# Substitutions in a nanobody against a DUF952 domain-containing protein

The target is a DUF952 domain-containing protein from the Microgenomates group.

Target sequence: MKVFHLVRKDDWEKRKDLEYYAPPSLEREGFIHCSTVGQVLATASRRFSGVTDLLILIVNSDKVPTEIVYEDLRGTGEKHPHIYGPLSREAIEKVIAFLCDKDGEFTSLPIELDKYD

Starting nanobody, numbered sequentially along the chain: QVQLQESGGGLVQAGDSLRLSCAASGRTLGIFIRGWFRQAPGKEREFVAGISWFLGSTHYADFVKGRFTISRDNVKNTVYLQMNSLKPEDTAVYYCAAGRRLSVTVTEEDYKYWGQGTQVTVSS

Modelled complex:
């Protein structure tokens, strides 16, 4: 099963050569924010509107040794996958660009994600 | 919320051994390091030993010099500090602490959760 993590290119570039990927949310909140494939567009539009250097990390949940909890800690009415640990390189299957349109809106998934429906 | 409860403190003689335990309860997801700090009367609290739950690595303060060993029991969610060859200068309140860093740190501020402390008194 795959889960999807959104990150800006600069934030990813700072961490891509480390043994483990550990975004700031891991220390701050204890987990990595992720989405199911069906949540990616809404999450990108809500949290990353206008961001031109957004990336999608495709995470293979079978390669994550820590817990993945589907939960709604902020009370938004929707549960999202949260990874309670850093990611090894082998857990990150692929990194793809996620482009918004000229109005800063995310209206369709990258074609590379069609196989994960 | 995470709660930490120390136990195993007491009065012993110089040269004796003592084993401290720190049990964690509550939501421990995302808590990757556990450590022991100590505070002697009139002194600042200082790092003693730490263990990373994620990396499995350990780190010890220089004054430990092989006398103390930190270990863990994942089933009981408990960390132990085995203290051997105790000296009067080891007399202190020992605190268990936990944090979200991946690697053990000696920096007190990186530990968000603290136990109440347990007294260790070493007489000559």
């Amino acid at each position: 099963m795959k889960v999807f993590h959104l990150v800006r290119k600069d934030d990813w570039e700072k961490r891509k050569d480390l043994e483990y990927y550990a975004p700031p949310s891991l220390e701050r909140e204890g987990f990595i924010h992720c989405s199911t494939v069906g949540q990616v567009l809404a999450t990108a539009s809500r949290r990353f509107s206008g961001v031109t250097d957004l990336l999608i990390l495709i995470v293979n949940s079978d390669k994550v040794p820590t817990e993945i909890v589907y939960e709604d800690l902020r009370g938004t009415g929707e549960k999202h996958p949260h990874i309670y640990g850093p990611l090894s390189r082998e857990a990150i299957e692929k990194v793809i660009a996620f482009l918004c349109d000229k109005d800063g809106e995310f209206t369709s998934l990258p074609i590379e994600l069609d196989k994960y429906d | 919320q995470v709660q930490l409860q120390e136990s195993g403190g007491g009065l012993v003689q110089a040269g004796d051994s003592l084993r401290l335990s720190c049990a964690a309860s509550g939501r421990t997801l995302g808590i990757f390091i556990r450590g022991w700090f100590r505070q002697a009367p009139g002194k600042e609290r200082e790092f003693v030993a730490g263990i990373s739950w994620f990396l499995g690595s350990t780190h010890y303060a220089d004054f430990v010099k092989g006398r103390f060993t930190i270990s863990r029991d994942n089933v009981k969610n408990t960390v132990y500090l085995q203290m051997n060859s105790l000296k009067p200068e080891d007399t202190a309140v020992y605190y268990c602490a936990a944090g979200r860093r991946l690697s053990v740190t000696v920096t007190e501020e990186d530990y968000k959760y603290w136990g109440q402390g347990t007294q260790v008194t070493v007489s000559s």

All structures and effects on binding described here are computed predictions, not laboratory measurements.

## Trial 1

Swapped into the starting design, which serves as the first reference, W53L/R101K boosts predicted binding. Binder K101 in CDR3 lies against target E27 and forms a salt bridge with it, as the arginine does. Position 53 in CDR2 makes no stable contact as either residue, so the contacts do not explain the gain. The variant becomes the reference.

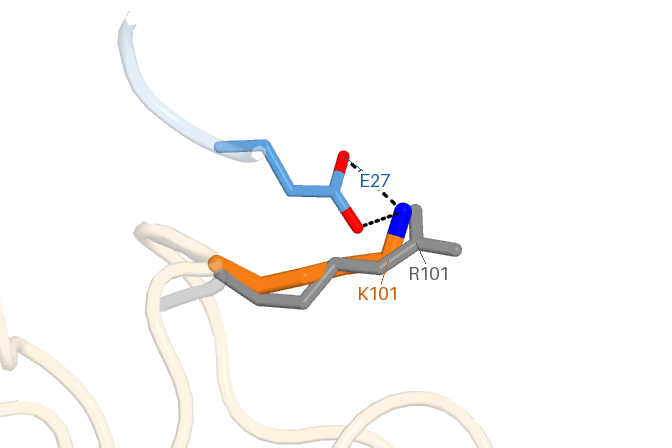
R101K beside target E27, with the old side chain in gray, the new one in orange and the target in blue. Each close-up shows one of several predicted models, with close polar atoms joined by dashes; the text follows the consensus of the predictions, so the two can differ.

## Trial 2

The L29Q/F32L/L55V/K101D variant is predicted to be a much weaker binder than the reference and is dropped. Its position on the target is uncertain. In the reference, binder L29 rests on target E67 and Y84, binder F32 on target L26 and G85, and binder L55 grazes target Y20. K101D would put a negative charge beside target E27, and both CDR1 substitutions may weaken hydrophobic packing.

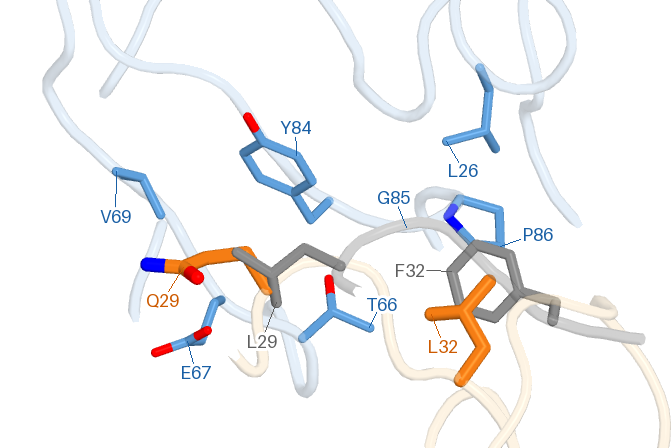
L29Q/F32L with target L26, E67, Y84, G85 and nearby residues.

## Trial 3

S57T/V106T is expected to leave binding about as it is. Neither binder position, 57 in CDR2 or 106 in CDR3, engages the target consistently before or after, which may be why these modest changes are tolerated. They are not carried forward.

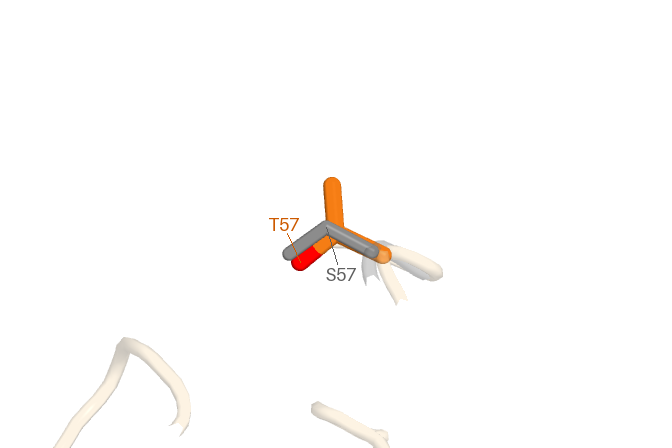
S57T, with no target residue near enough to be drawn.

## Trial 4

I33V/S103G, when placed in the reference, shifts predicted binding favorably. Neither position has a lasting target contact in either design. They adjoin the binder's interface residues F32 and L102, so smaller residues might help the loops settle, although the contacts offer no direct explanation. Both substitutions enter the reference.

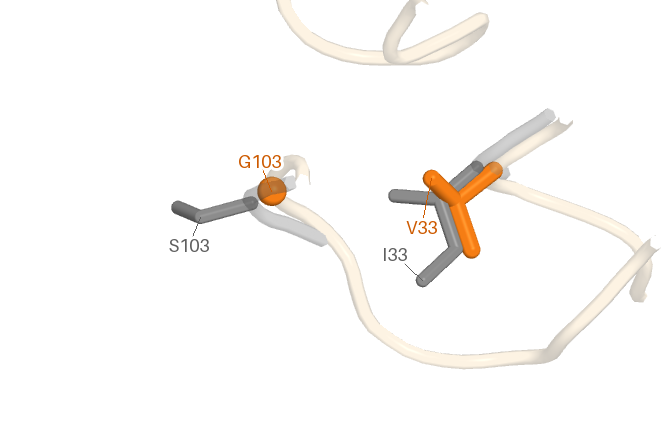
I33V/S103G, with no target residue within drawing distance.

## Trial 5

The modelled effect of R27M/L29Y/F54I/R100Y on binding is a large reduction, and the reference stands. No reliable complex emerges. In the reference, binder R27 forms a salt bridge with target E71 and a hydrogen bond to target Y84, while binder R100 lies along target E27, E29 and G30. Removing both positive charges probably suits this acidic surface poorly. The variant also enlarges binder residue 29 and removes the ring at 54 that meets target Y20 and P86.

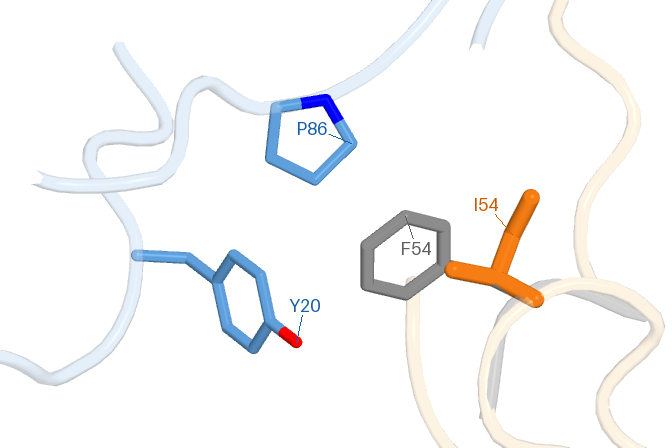
F54I, overlaid on the reference pose, with target Y20 and P86.

## Trial 6

Bearing G30Y/F32N/K101L/L102A, the binder is predicted to bind far less strongly, so the reference is kept. The variant cannot be placed with confidence. F32N removes the ring that covers target L26, Y84 and G85, K101L removes the charge paired with target E27, and L102A shortens the side chain against target P86. G30Y adds bulk close to target G30 and Y84. Any of these could contribute.

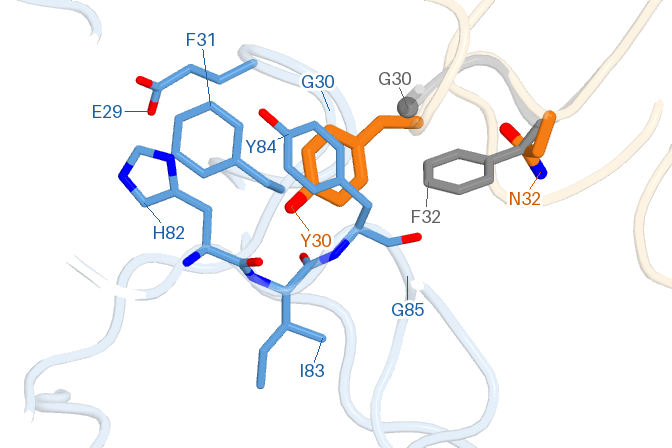
G30Y/F32N, overlaid on the reference pose, with target residues including G30, Y84 and G85.

## Trial 7

Introduced into the reference, G30T/R34M/L55Y/K112L strengthens computed binding. Binder T30 sits against target G30 and Y84, which the glycine only brushes, and binder Y55 gains contact with target Y20. Binder positions 34 and 112 still have no regular target partner.

Elsewhere, binder F32 reaches target G30, binder R100 gains a hydrogen bond to the backbone of target R28, and binder D110 is no longer close to the like charge of target E27. Broader packing and less repulsion plausibly help, but no single substitution can be credited. All four pass into the reference.

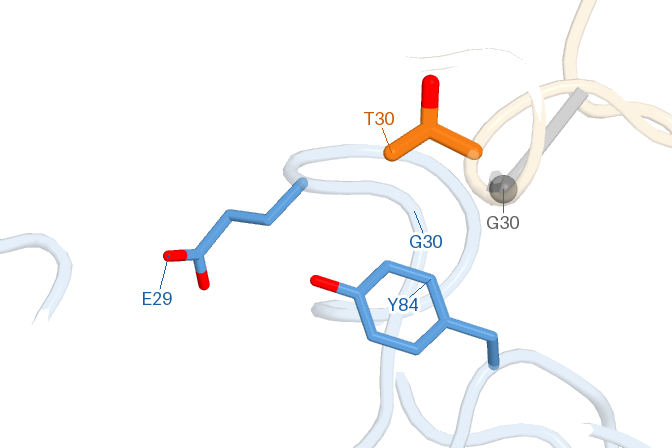
G30T with target E29, G30 and Y84.

## Trial 8

The L29M/F32P variant, set against the reference, is a far weaker binder in the prediction and is discarded. It has no dependable bound arrangement. Proline cannot reproduce the reach of binder F32 across target L26, G30, Y84 and G85, and it may distort CDR1. The effect of methionine at binder position 29 cannot be separated from this.

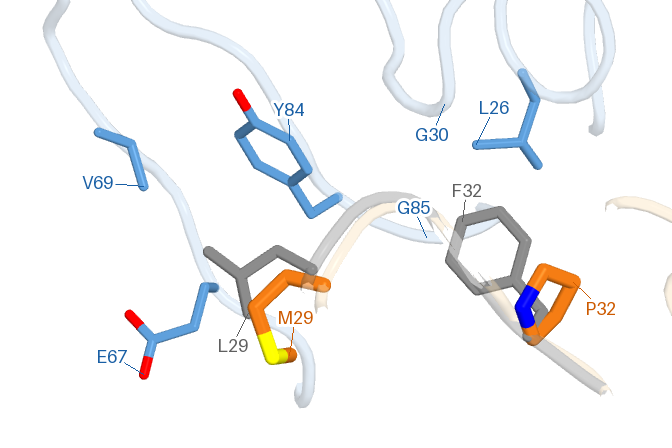
L29M/F32P, overlaid on the reference pose, with target L26, G30, E67, V69, Y84 and G85.

## Trial 9

T30G/Y55F is expected to leave binding essentially unchanged, and the reference stays. Binder F55 retains the contact with target Y20, suggesting that the tyrosine hydroxyl is dispensable. The restored glycine only skims target G30 and Y84, and binder R100 loses its contact with target G30. Unless the two substitutions offset each other, the threonine's packing probably adds little.

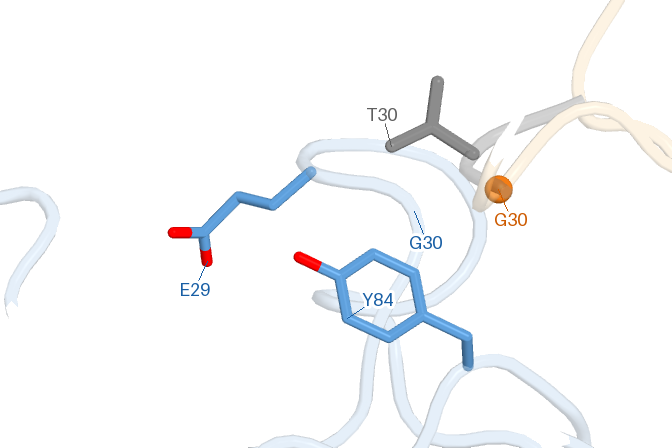
T30G with target E29, G30 and Y84.

## Trial 10

R27K/F32N/R100P/L102F, when placed in the reference, shifts predicted binding sharply for the worse and is not adopted. The bound geometry is unresolved. In the reference, binder R100 hydrogen-bonds to the backbone of target E27 and R28, and proline has no donor with which to do so. Loss of the binder's F32 ring, a shorter cation at 27 and a bulkier residue facing target P86 may add to the cost.

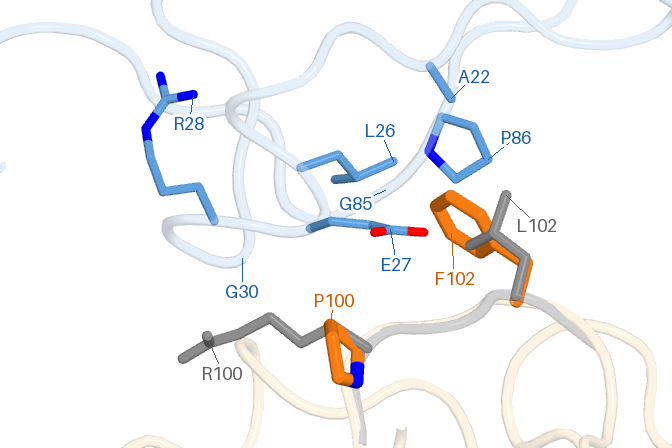
R100P/L102F, overlaid on the reference pose, with target residues including L26, E27, R28 and P86.

## Trial 11

The predicted effect of R27Y/K101R on binding is a steep reduction, leaving the reference in place. No trustworthy complex is obtained. Arginine at binder position 101 pairs with target E27 in the starting design, so R27Y is the likelier cause. Binder R27 bridges to target E71, leans on target L73 and hydrogen-bonds to target Y84, and a neutral tyrosine cannot supply that salt bridge.

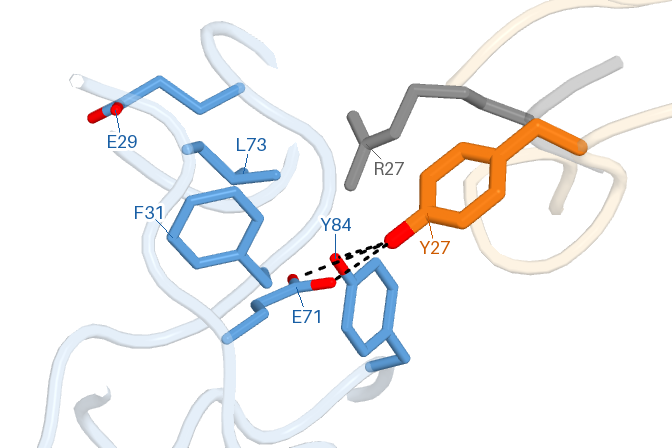
R27Y with target E29, F31, E71, L73 and Y84.

## Trial 12

Bearing R27K/F54K/R100G/K101R, the binder is expected to bind much less strongly, and the reference is retained. How the variant would sit is unclear. Glycine removes the whole side chain that binder R100 lays along target residues 27 to 30, and F54K brings a charge to the largely nonpolar patch of target Y20, T66 and P86. Both are plausible costs, although the two conservative exchanges may also matter.

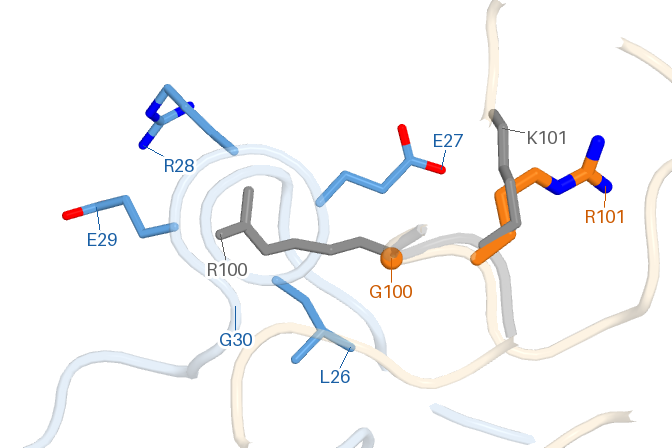
R100G/K101R, overlaid on the reference pose, with target L26 through G30.

## Trial 13

Swapped into the reference, L29I/K101R/G103S/V106T impairs modelled binding and is set aside. Binder I29 keeps its contact with target Y84 but loses target E67, perhaps because isoleucine branches closer to the backbone. Binder R101 preserves the salt bridge to target E27, and positions 103 and 106 still lack stable contacts. K101R and G103S each undo part of an earlier accepted pair, so the decline cannot be assigned to L29I alone.

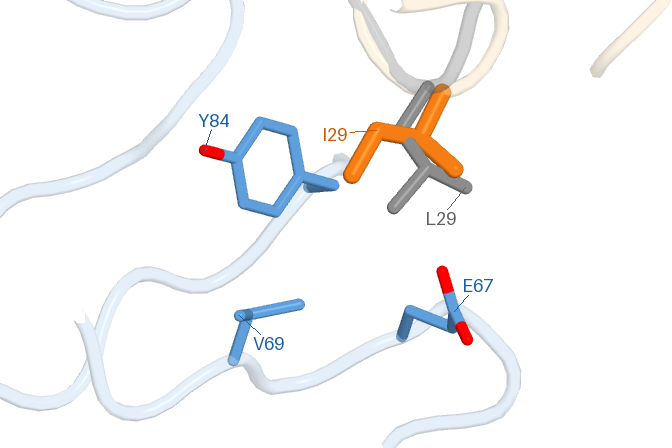
L29I with target E67, V69 and Y84.

## Trial 14

The F32Y/F54Y variant is computed to be a much weaker binder than the reference and is not kept. Binder Y32 retains the phenylalanine's contacts and adds hydrogen bonds to the backbone of target G30, Y84 and G85. Binder Y54 stays on target T66 and P86 but loses target Y20. Burying a hydroxyl may cost more than the new bonds return, or the lost aromatic contact may dominate.

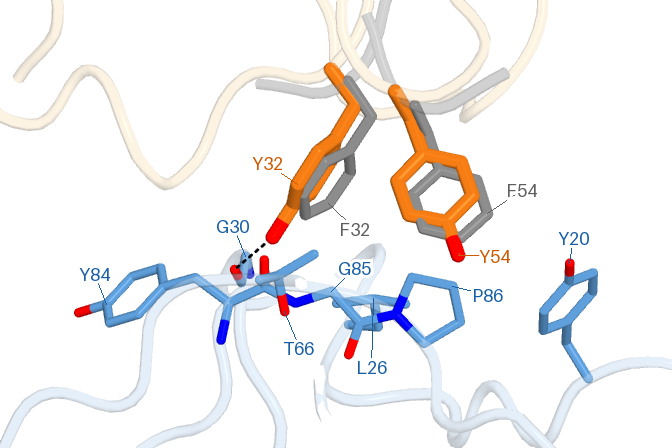
F32Y/F54Y with target Y20, L26, G30, T66, Y84, G85 and P86.

## Trial 15

R27L/L29M is expected to weaken binding greatly, so the reference holds. The variant finds no well-defined position on the target. Leucine at binder position 27 can form neither the salt bridge to target E71 nor the hydrogen bond to target Y84. The more flexible methionine at 29, also present in trial 8, may share responsibility.

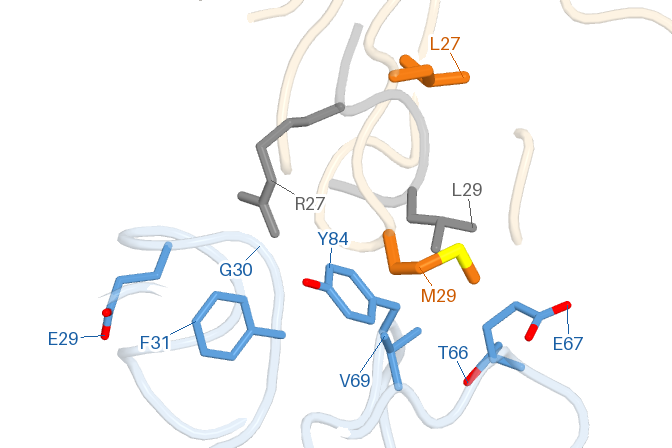
R27L/L29M, overlaid on the reference pose, with target residues including E29, E67, V69 and Y84.

## Trial 16

L29V/Y55I, when placed in the reference, causes a large unfavorable shift in predicted binding and is rejected. Binder V29 still meets target E67 and Y84, but binder I55 no longer holds target Y20, and binder T30 loses target G30. Trial 9 tolerates looser packing at binder position 30, so the missing ring at 55 or the shorter side chain at 29 seems a likelier cause.

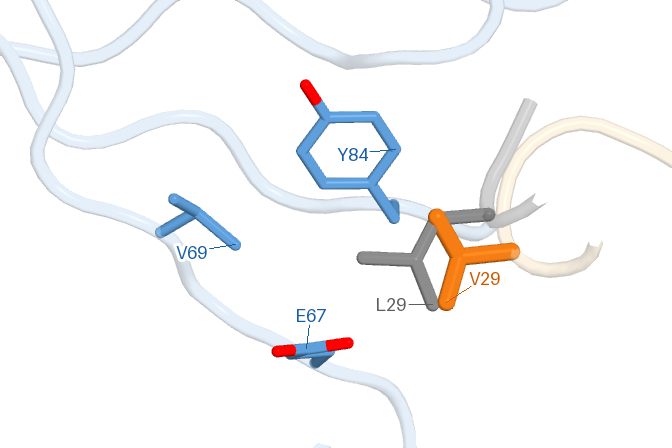
L29V with target E67, V69 and Y84.

## Trial 17

The effect of R27K/L29Y/F54Q/Y55H on predicted binding is a large reduction, and the reference is unchanged. With no reliable placement, the reasons are conjectural. Lysine keeps the charge of binder R27 but lacks its reach and flat guanidinium group, and tyrosine at 29 may crowd target E67 and Y84. The CDR2 substitutions make the surface facing target Y20 more polar.

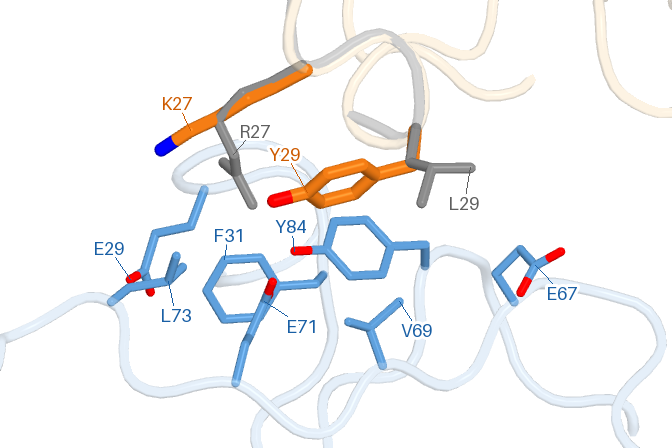
R27K/L29Y, overlaid on the reference pose, with target residues including E67, E71, L73 and Y84.

## Final design and target preferences

The best design is the trial 7 variant, which carries G30T/I33V/R34M/W53L/L55Y/R101K/S103G/K112L. It is predicted to bind far better than the starting nanobody, and its interface is modelled with confidence.

Final sequence: QVQLQESGGGLVQAGDSLRLSCAASGRTLTIFVMGWFRQAPGKEREFVAGISLFYGSTHYADFVKGRFTISRDNVKNTVYLQMNSLKPEDTAVYYCAAGRKLGVTVTEEDYLYWGQGTQVTVSS

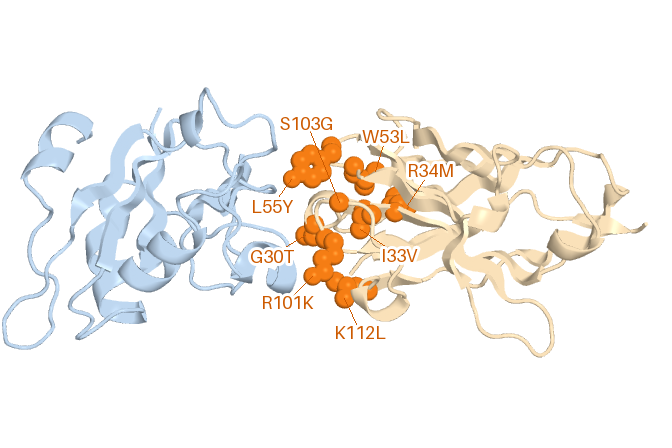
The whole final complex, with the target in pale blue, the binder in pale orange and side chains that differ from the start as orange spheres.

The predictions favor a binder that combines hydrophobic packing with positive charges facing the target's glutamates. In CDR1, this means arginine at 27 for target E71 and Y84, leucine at 29 against target E67 and Y84, and phenylalanine at 32 over target L26, G30, Y84 and G85. Position 30 accepts threonine or glycine. In CDR2, phenylalanine at 54 covers target Y20, T66 and P86, while tyrosine or phenylalanine at 55 adds a ring against target Y20. In CDR3, R100 and K101 engage the acidic stretch around target E27, and L102 meets target P86.

The predictions disfavor variants that replace binder R27, remove the positive charge at 100 or 101, reshape L29, or exchange F32 and F54, even for tyrosine. These changes all occur in combinations, so their individual costs are inferred. Every predicted gain keeps binder R27, L29, F32, F54, R100, L102 and a cation at 101 while changing residues around them.